Substitutions in a minibinder designed against the methyltransferase RsmD

The starting design was a 92-residue helical minibinder that lay with its third helix across helices and strands of its target, the 16S rRNA (guanine(966)-N(2))-methyltransferase RsmD from Alphaproteobacteria. All structures and binding outcomes here are computer predictions, not measurements.

Target sequence: MRLIAGKYKGRRLQAPSGKHIRPTTDRMRETLFNLLQNSIGLEFDGLEVLDAFAGTGALGLEALSRGAAHVTFADKDRRSLLLVKENIALLKAEEQCRCLGMDAIRLPVPDHPYGLVFLDPPYHKNLIWPTIDNLLTKDALADGCVLVTECAGDEQPDLPEGFEELMSRTYGDSKITVLKFIK

Starting binder sequence: MKNLSIEELQKIAAERILEFLEENEEELRENLDDDPDSGFYAYVKDKKEEVIKEIVKEYFGGNATEKEILELLFDIDLAQIDFRRKLIKERQ

Co-folded model of the target and the binder:
Amino acid sequence: MRLIAGKYKGRRLQAPSGKHIRPTTDRMRETLFNLLQNSIGLEFDGLEVLDAFAGTGALGLEALSRGAAHVTFADKDRRSLLLVKENIALLKAEEQCRCLGMDAIRLPVPDHPYGLVFLDPPYHKNLIWPTIDNLLTKDALADGCVLVTECAGDEQPDLPEGFEELMSRTYGDSKITVLKFIK
Amino acid sequence: MKNLSIEELQKIAAERILEFLEENEEELRENLDDDPDSGFYAYVKDKKEEVIKEIVKEYFGGNATEKEILELLFDIDLAQIDFRRKLIKERQ
Repeated sequence: MRLIAGKYKGRRLQAPSGKHIRPTTDRMRETLFNLLQNSIGLEFDGLEVLDAFAGTGALGLEALSRGAAHVTFADKDRRSLLLVKENIALLKAEEQCRCLGMDAIRLPVPDHPYGLVFLDPPYHKNLIWPTIDNLLTKDALADGCVLVTECAGDEQPDLPEGFEELMSRTYGDSKITVLKFIK
Repeated sequence: MKNLSIEELQKIAAERILEFLEENEEELRENLDDDPDSGFYAYVKDKKEEVIKEIVKEYFGGNATEKEILELLFDIDLAQIDFRRKLIKERQ
């Protein structure tokens, strides 16, 4: 698994051991970030990012590589969080990253509101909306924040009020939805 | 005909970009690198815009929402990324 673009382009991330972490493929990560940057026009320089169900940290670290100022990684699975920390250390990116070993539905008020949020929870656990609700309650989202959600293709999460759905695409067993927060 | 599903239109968009990629493979190889901000994607950019405009005219009566355009672009981007990844593998 490799970072695709930016200052860490080509750097190899540690792979998960066993089946407890579902990795995003390099192909899908490249497609998603190309859409975010080149089609949606998201500016990564200076961006505050949340990787709320971090897993390996590939999504948050790709955003960092492309110019994000800071990435917060959250994952309540201890093995996932250790893997994220190892990958941050490989990149020597500790000063730009924060790791929180906690449930995403309880994340604290951030130092700066997020401009990009990844929500890639375990499938069929109904975690997307409670996480968004927590972020809204904590006033954690900047105006115009882009949220990228992933769920199983047969799930139908509610579209929250105050968000514009920019796109939704079912691909294989997954459904990716990109939202924009309108404060 | 203008009642095709978004999935069918995504397939059409991907097929049209793939046709362009195959017709221009030699020149694309000359612009090949590992950087997504590279010449490969810049070379394809005008054609991506053309394919979108064609589909919007043919199937949306000249009027597509931003959501519809982004959904077509997702499949176009998949096709070009798959093609680029194939070329990188063949270079090795």

Along that helix, the binder's Leu70, Phe74, Leu78 and Ile81 formed a nonpolar stripe facing the target. Salt bridges flanked it, joining binder Lys67 to target Glu165, Asp75 to target Arg169, Asp82 to target Arg27, and both Arg84 and Arg85 to target Glu30. Each step altered the best design so far, the incumbent, and was compared with it.

Step 1 put glutamine in place of Glu68, in the third helix, and was predicted to be tolerated. Neither side chain made steady contact with the target, which probably explains why the charge mattered little. The starting design remained the incumbent.

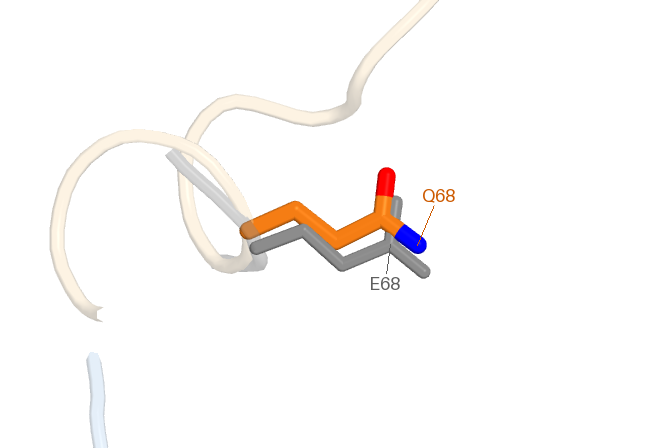
Glutamine in place of Glu68, with the old side chain gray and the new one orange; target residues, blue in other close-ups, are too distant to be drawn. The close-ups each come from a single predicted structure, whose polar contacts are dashed; only those that persist from model to model count as bonds in the text.

In step 2, asparagine in place of Lys67 and threonine in place of Leu70 left predicted affinity about unchanged. Lys67 had lain along the target strand from Glu165 to Met167; asparagine gave up its salt bridge but hydrogen-bonded to the backbone of target Leu166. The smaller threonine kept contact with Leu166 while exchanging target Ser39 and Ile40 for Leu35 and Met167. Gains may have offset losses, and neither substitution was kept.

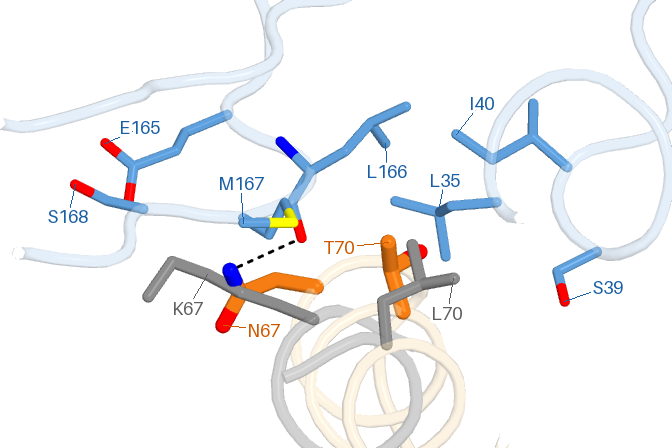
Asparagine at 67 and threonine at 70, with target Leu35, Ser39, Ile40 and Glu165 to Ser168.

Step 3 introduced isoleucine in place of Leu70 and asparagine in place of Asp82, giving a much poorer predicted binder that was discarded. No reliable pose emerged, so the new contacts were unknown. Position 70 had just accepted another branched side chain, which casts some suspicion on the loss of the charge paired with target Arg27, but the substitutions were not separated.

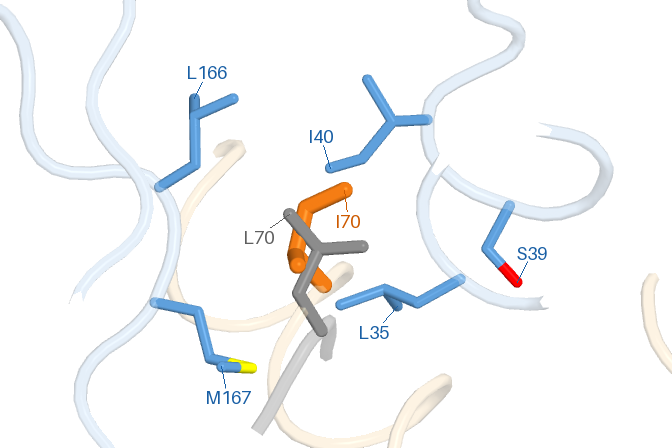
Isoleucine in place of Leu70, with target Leu35, Ser39, Ile40, Leu166 and Met167.

Glycine in place of Asp75 and phenylalanine in place of Arg85, in step 4, were predicted to be severely damaging and were dropped. The binder could not be placed with confidence. The original residues had formed salt bridges with target Arg169 and Glu30, respectively, and glycine also tends to destabilize helices. Either substitution could have been responsible.

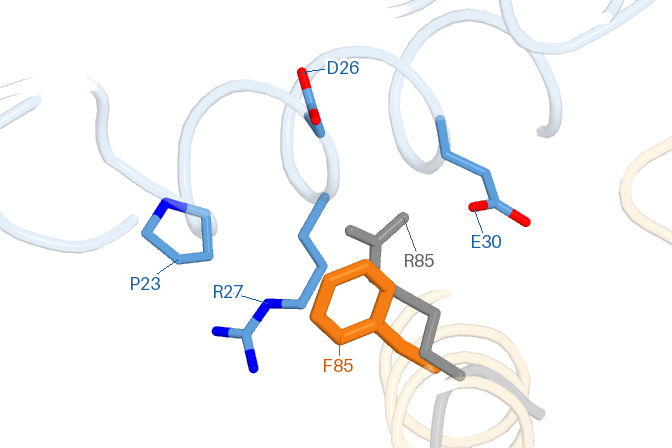
Phenylalanine in place of Arg85, with target Pro23, Asp26, Arg27 and Glu30.

With valine in place of Ile81 and aspartate in place of Arg85, step 5 increased predicted affinity and became the incumbent. Ile81 had rested on target Glu30 and Thr31, whereas the shorter valine met Arg27 and Glu30. Asp85 had no steady contact, so the bridge from Arg85 to Glu30 was evidently dispensable. Removing a positive charge near target Arg27 may have helped, although neither substitution could be credited alone.

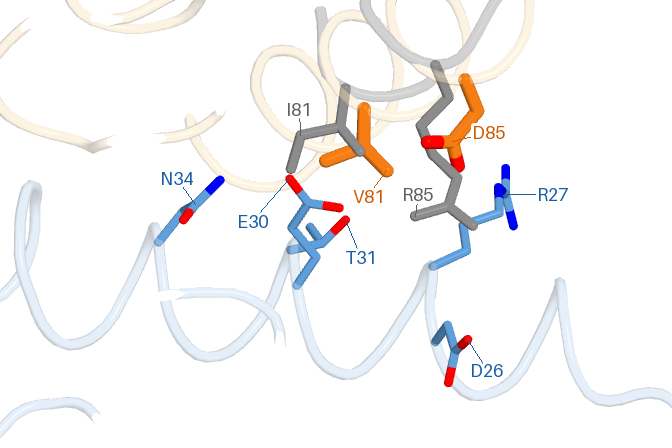
Valine at 81 and aspartate at 85, with target Asp26, Arg27, Glu30, Thr31 and Asn34.

Step 6 combined tyrosine in place of Asp75, valine in place of Leu78 and glutamate in place of Val81. Predicted affinity decreased sharply, no dependable pose was found, and the incumbent stood. The substitutions removed the acid facing target Arg169, shortened a side chain lying against target Arg27, Thr31 and Tyr171, and put a negative charge where valine had touched target Glu30. Each was a plausible liability.

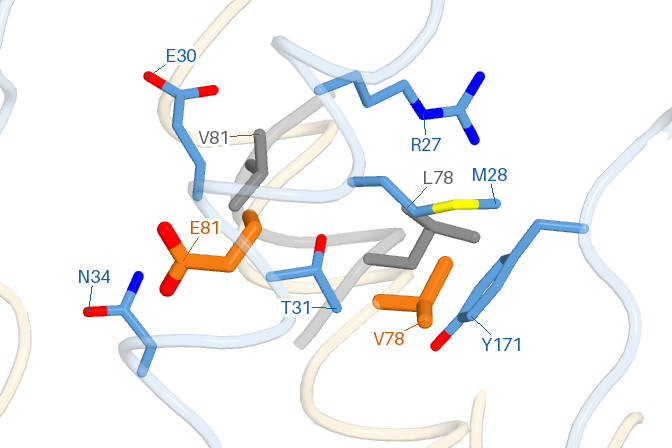
Valine at 78 and glutamate at 81, with target Arg27, Met28, Glu30, Thr31, Asn34 and Tyr171.

Step 7, with arginine in place of Tyr41, aspartate in place of Leu73 and glutamate in place of Arg91, was predicted to be neutral and was not adopted. In the second helix, position 41 traded a hydrogen bond to target Glu30 for contact with target Asn34. Leu73 had only grazed target Leu35 and Ser39, and aspartate hydrogen-bonded to that serine. Position 91 had no steady partner in either form. These positions appeared to be peripheral.

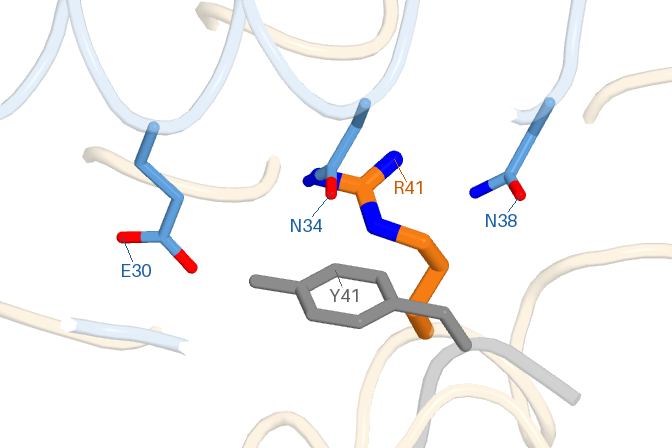
Arginine in place of Tyr41, with target Glu30, Asn34 and Asn38.

In step 8, glutamine in place of Asp33, glutamate in place of Asp35 and tryptophan in place of Glu71 produced a far poorer predicted binder, which was set aside. Its position on the target was uncertain. The two loop aspartates had lacked steady contacts, but Glu71 had lain against target Met167 and hydrogen-bonded to the backbone of target Ser168. A bulky indole may have fitted badly there, despite removing a charge close to target Glu165.

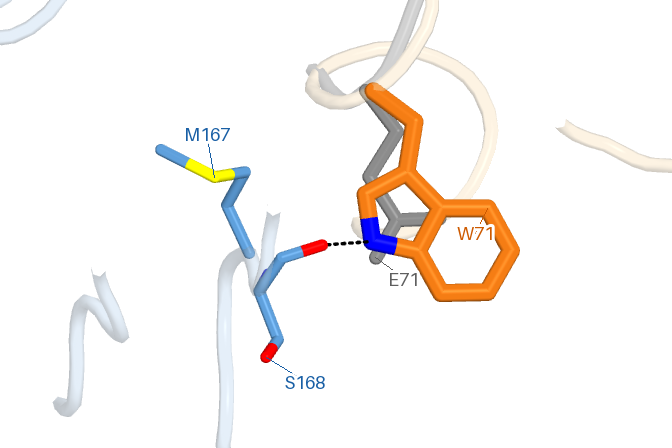
Tryptophan in place of Glu71, with target Met167 and Ser168.

Step 9 tested glutamate in place of Asp35 alone, and it was predicted to be tolerated, leaving the incumbent unchanged. Neither acid engaged the target steadily. This pointed to the other substitutions in step 8, most plausibly the tryptophan.

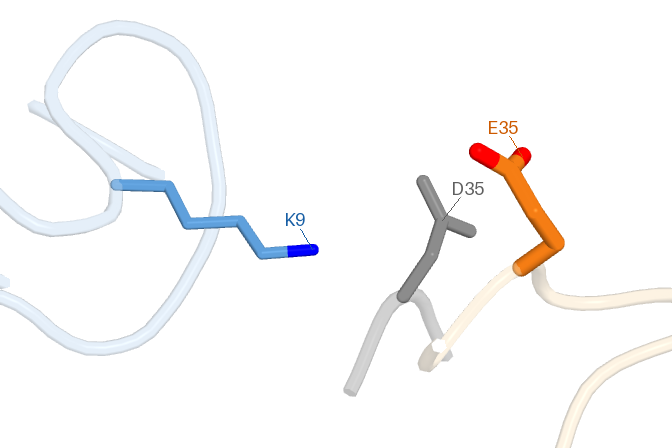
Glutamate in place of Asp35, with target Lys9.

Threonine in place of Phe74 and valine in place of Asp75 made up step 10, which was predicted to be highly damaging and was rejected. The model settled on no clear pose. Phe74 had spanned target Met28 and Thr31 on the helical side and Met167 and Arg169 on the strand, a reach that threonine lacks. Valine also removed the charge paired with Arg169, so the loss could not be assigned to the ring alone.

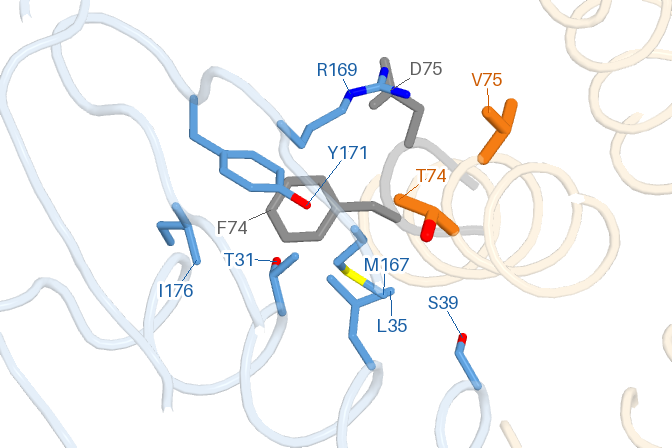
Threonine at 74 and valine at 75, with target residues including Thr31, Leu35, Met167 and Arg169.

Predicted affinity decreased in step 11, with aspartate in place of Leu73 and glutamate in place of Asp75, and neither was kept. Asp73 touched target Leu35 and again hydrogen-bonded to Ser39, while Glu75 preserved the salt bridge to target Arg169, so the contacts did not explain the decline. Because Asp73 had been tolerated among the substitutions of step 7, the longer acid at 75 was the likelier cause.

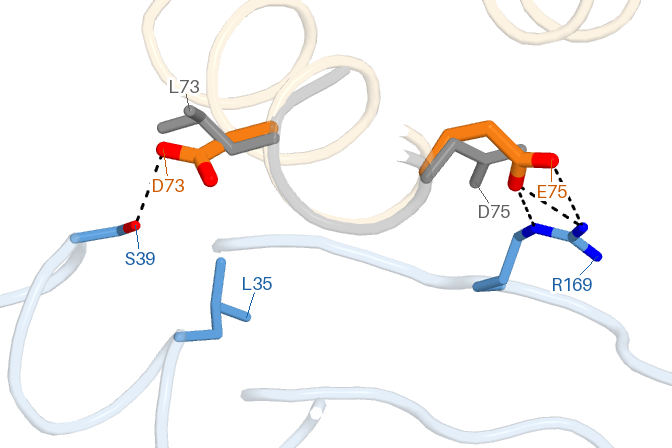
Aspartate at 73 and glutamate at 75, with target Leu35, Ser39 and Arg169.

Step 12 placed glutamate in place of Asp37, arginine in place of Glu66 and leucine in place of Asp77. The set was predicted to be advantageous and became the incumbent. By then Asp77 only brushed the target, whereas leucine settled against target Asn34 and Leu35, extending the nonpolar stripe. Position 66 swapped one like-charge neighbor, target Glu164, for another, Lys180, and loop position 37 had no steady contact before or after. The leucine offered the clearest explanation but was not tested alone.

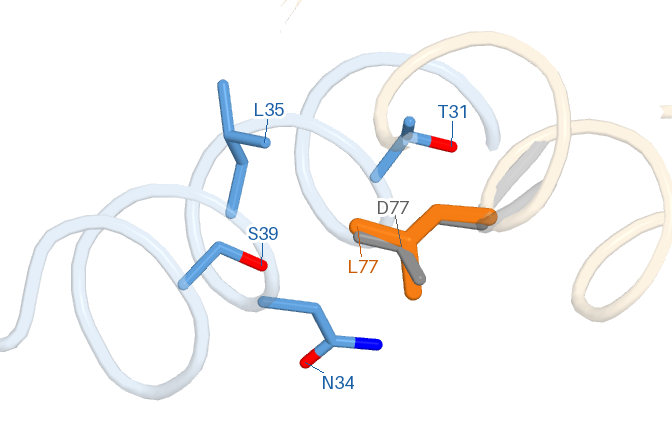
Leucine in place of Asp77, with target Thr31, Asn34, Leu35 and Ser39.

In step 13, leucine in place of Asp34 and glutamine in place of Pro36 made little predicted difference and were not retained. Binder Asp34 had formed a salt bridge with target Lys9 while lying near target Glu30, so an attraction and a repulsion may have vanished together. Pro36 no longer had a steady contact, and neither new loop residue made one.

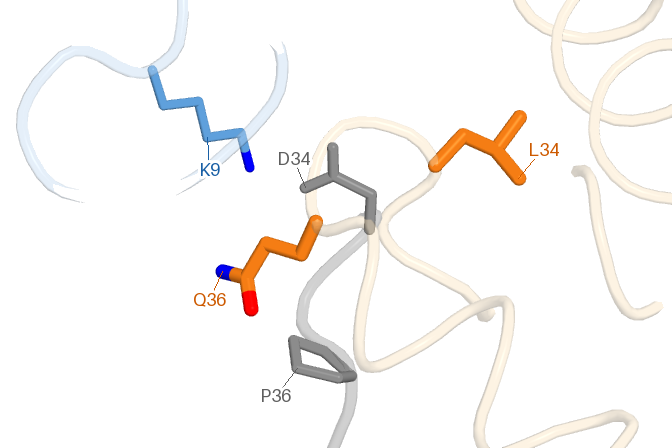
Leucine at 34 and glutamine at 36 near target Lys9, with the old binder laid onto the new pose.

Asparagine in place of Asp75, the sole substitution in step 14, gave a poorer predicted binder and was discarded. The salt bridge to target Arg169 became a hydrogen bond. Since the two side chains are nearly the same size, the result suggested that the charge itself mattered.

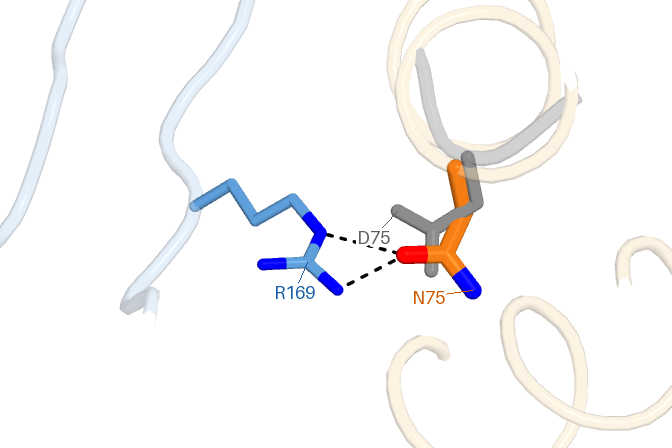
Asparagine in place of Asp75, with target Arg169.

Step 15 tried tyrosine in place of Asp75 by itself; predicted affinity decreased, and the aspartate stayed. The ring lay against target Arg169, and binder Glu7 took up a salt bridge with that arginine, apparently without making up for the original one. The loss was milder than in step 6, hinting that the substitutions at 78 and 81 had contributed there, although the incumbent had since changed.

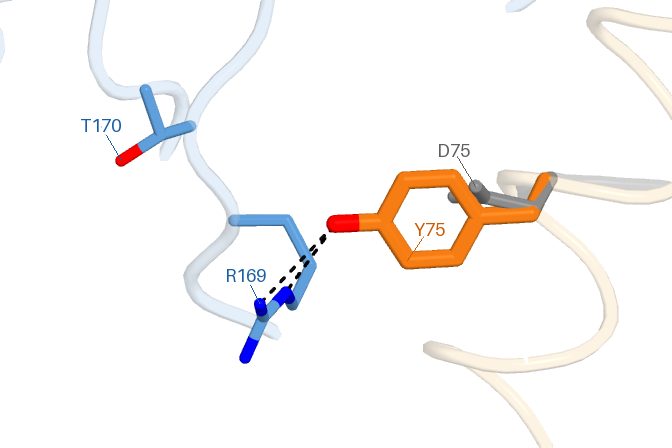
Tyrosine in place of Asp75, with target Arg169 and Thr170.

Step 16 used phenylalanine in place of Pro36, glutamine in place of Tyr41 and isoleucine in place of Leu78. It was predicted to be damaging and was not carried forward. Phe36 found no steady partner, and Gln41 lost the hydrogen bond to target Glu30. Ile78 kept target Thr31 but exchanged Arg27 for Tyr171, and binder Asp34 lost its bridge to target Lys9. Positions 36 and 41 had accepted other residues, so the altered shape at 78 was a reasonable but unproven cause.

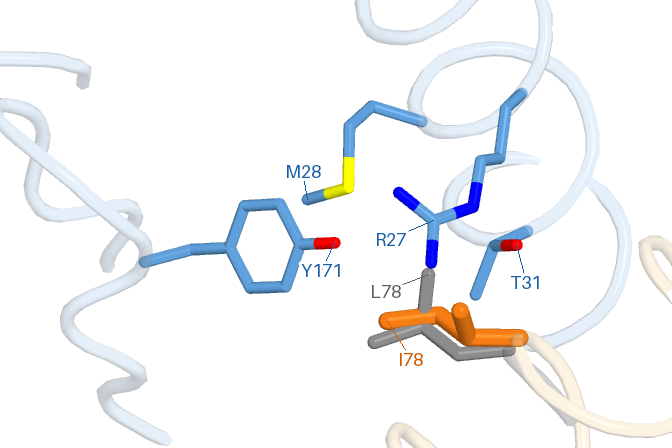
Isoleucine in place of Leu78, with target Arg27, Met28, Thr31 and Tyr171.

In step 17, glutamate in place of Asp82 gave a better predicted binder, which became the incumbent. Asp82 had lain against target Arg27 and formed a salt bridge with it, but glutamate made only glancing contact. Binder Asp85 took over the bridge, while Leu78 lost touch with Arg27 and Lys89 came near its like charge. The gain may have come from a more favorable pairing of the arginine with Asp85.

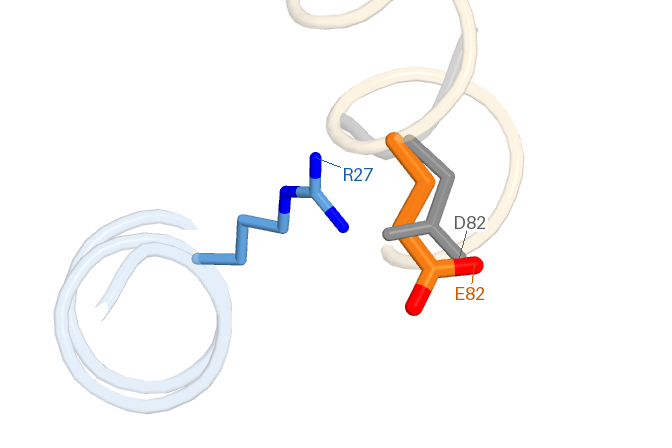
Glutamate in place of Asp82, with target Arg27.

That design was the best overall, a far better predicted binder than the start, with a confidently modelled interface. It carried Glu37, Arg66, Leu77, Val81, Glu82 and Asp85, from steps 5, 12 and 17.

Final binder sequence: MKNLSIEELQKIAAERILEFLEENEEELRENLDDDPESGFYAYVKDKKEEVIKEIVKEYFGGNATRKEILELLFDILLAQVEFRDKLIKERQ

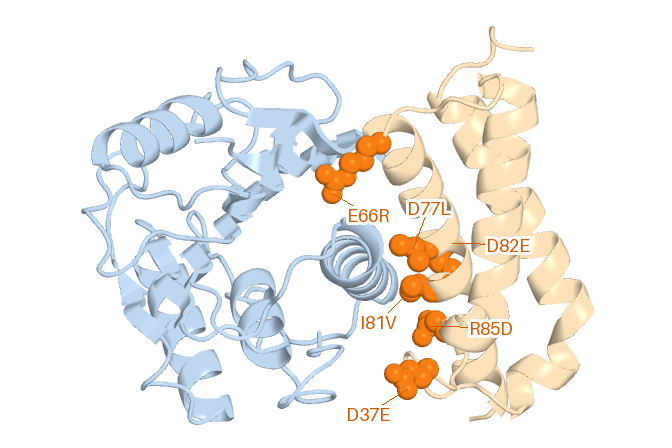
The final complex, with the target pale blue, the binder pale orange and the side chains that differ from the start as orange spheres.

The predictions favored a helix presenting a nonpolar stripe to this target. Phe74 lay at its center, against target Met28, Thr31, Met167 and Arg169, with Leu77 on target Leu35, Leu78 on target Met28 and Thr31, and a compact Val81 on target Arg27 and Glu30. Leu70 met target Ser39, Ile40 and Leu166, though threonine was accepted there alongside asparagine at 67. Designs with a small residue at 74, a beta-branched one at 78, an acid at 81 or tryptophan at 71 fared poorly, always in combination with other substitutions.

Around the stripe, the predictions favored acids facing the target's arginines. The clearest case was aspartate at binder position 75, opposite target Arg169: every design that replaced it was a poorer predicted binder, even with glutamate. Near target Arg27, the preferred arrangement was glutamate at 82 with aspartate at 85. Binder Glu71 kept its hydrogen bond to the backbone of target Ser168, and Arg84 its bridge to target Glu30, while position 68 and loop positions 34 to 36 appeared to offer more freedom.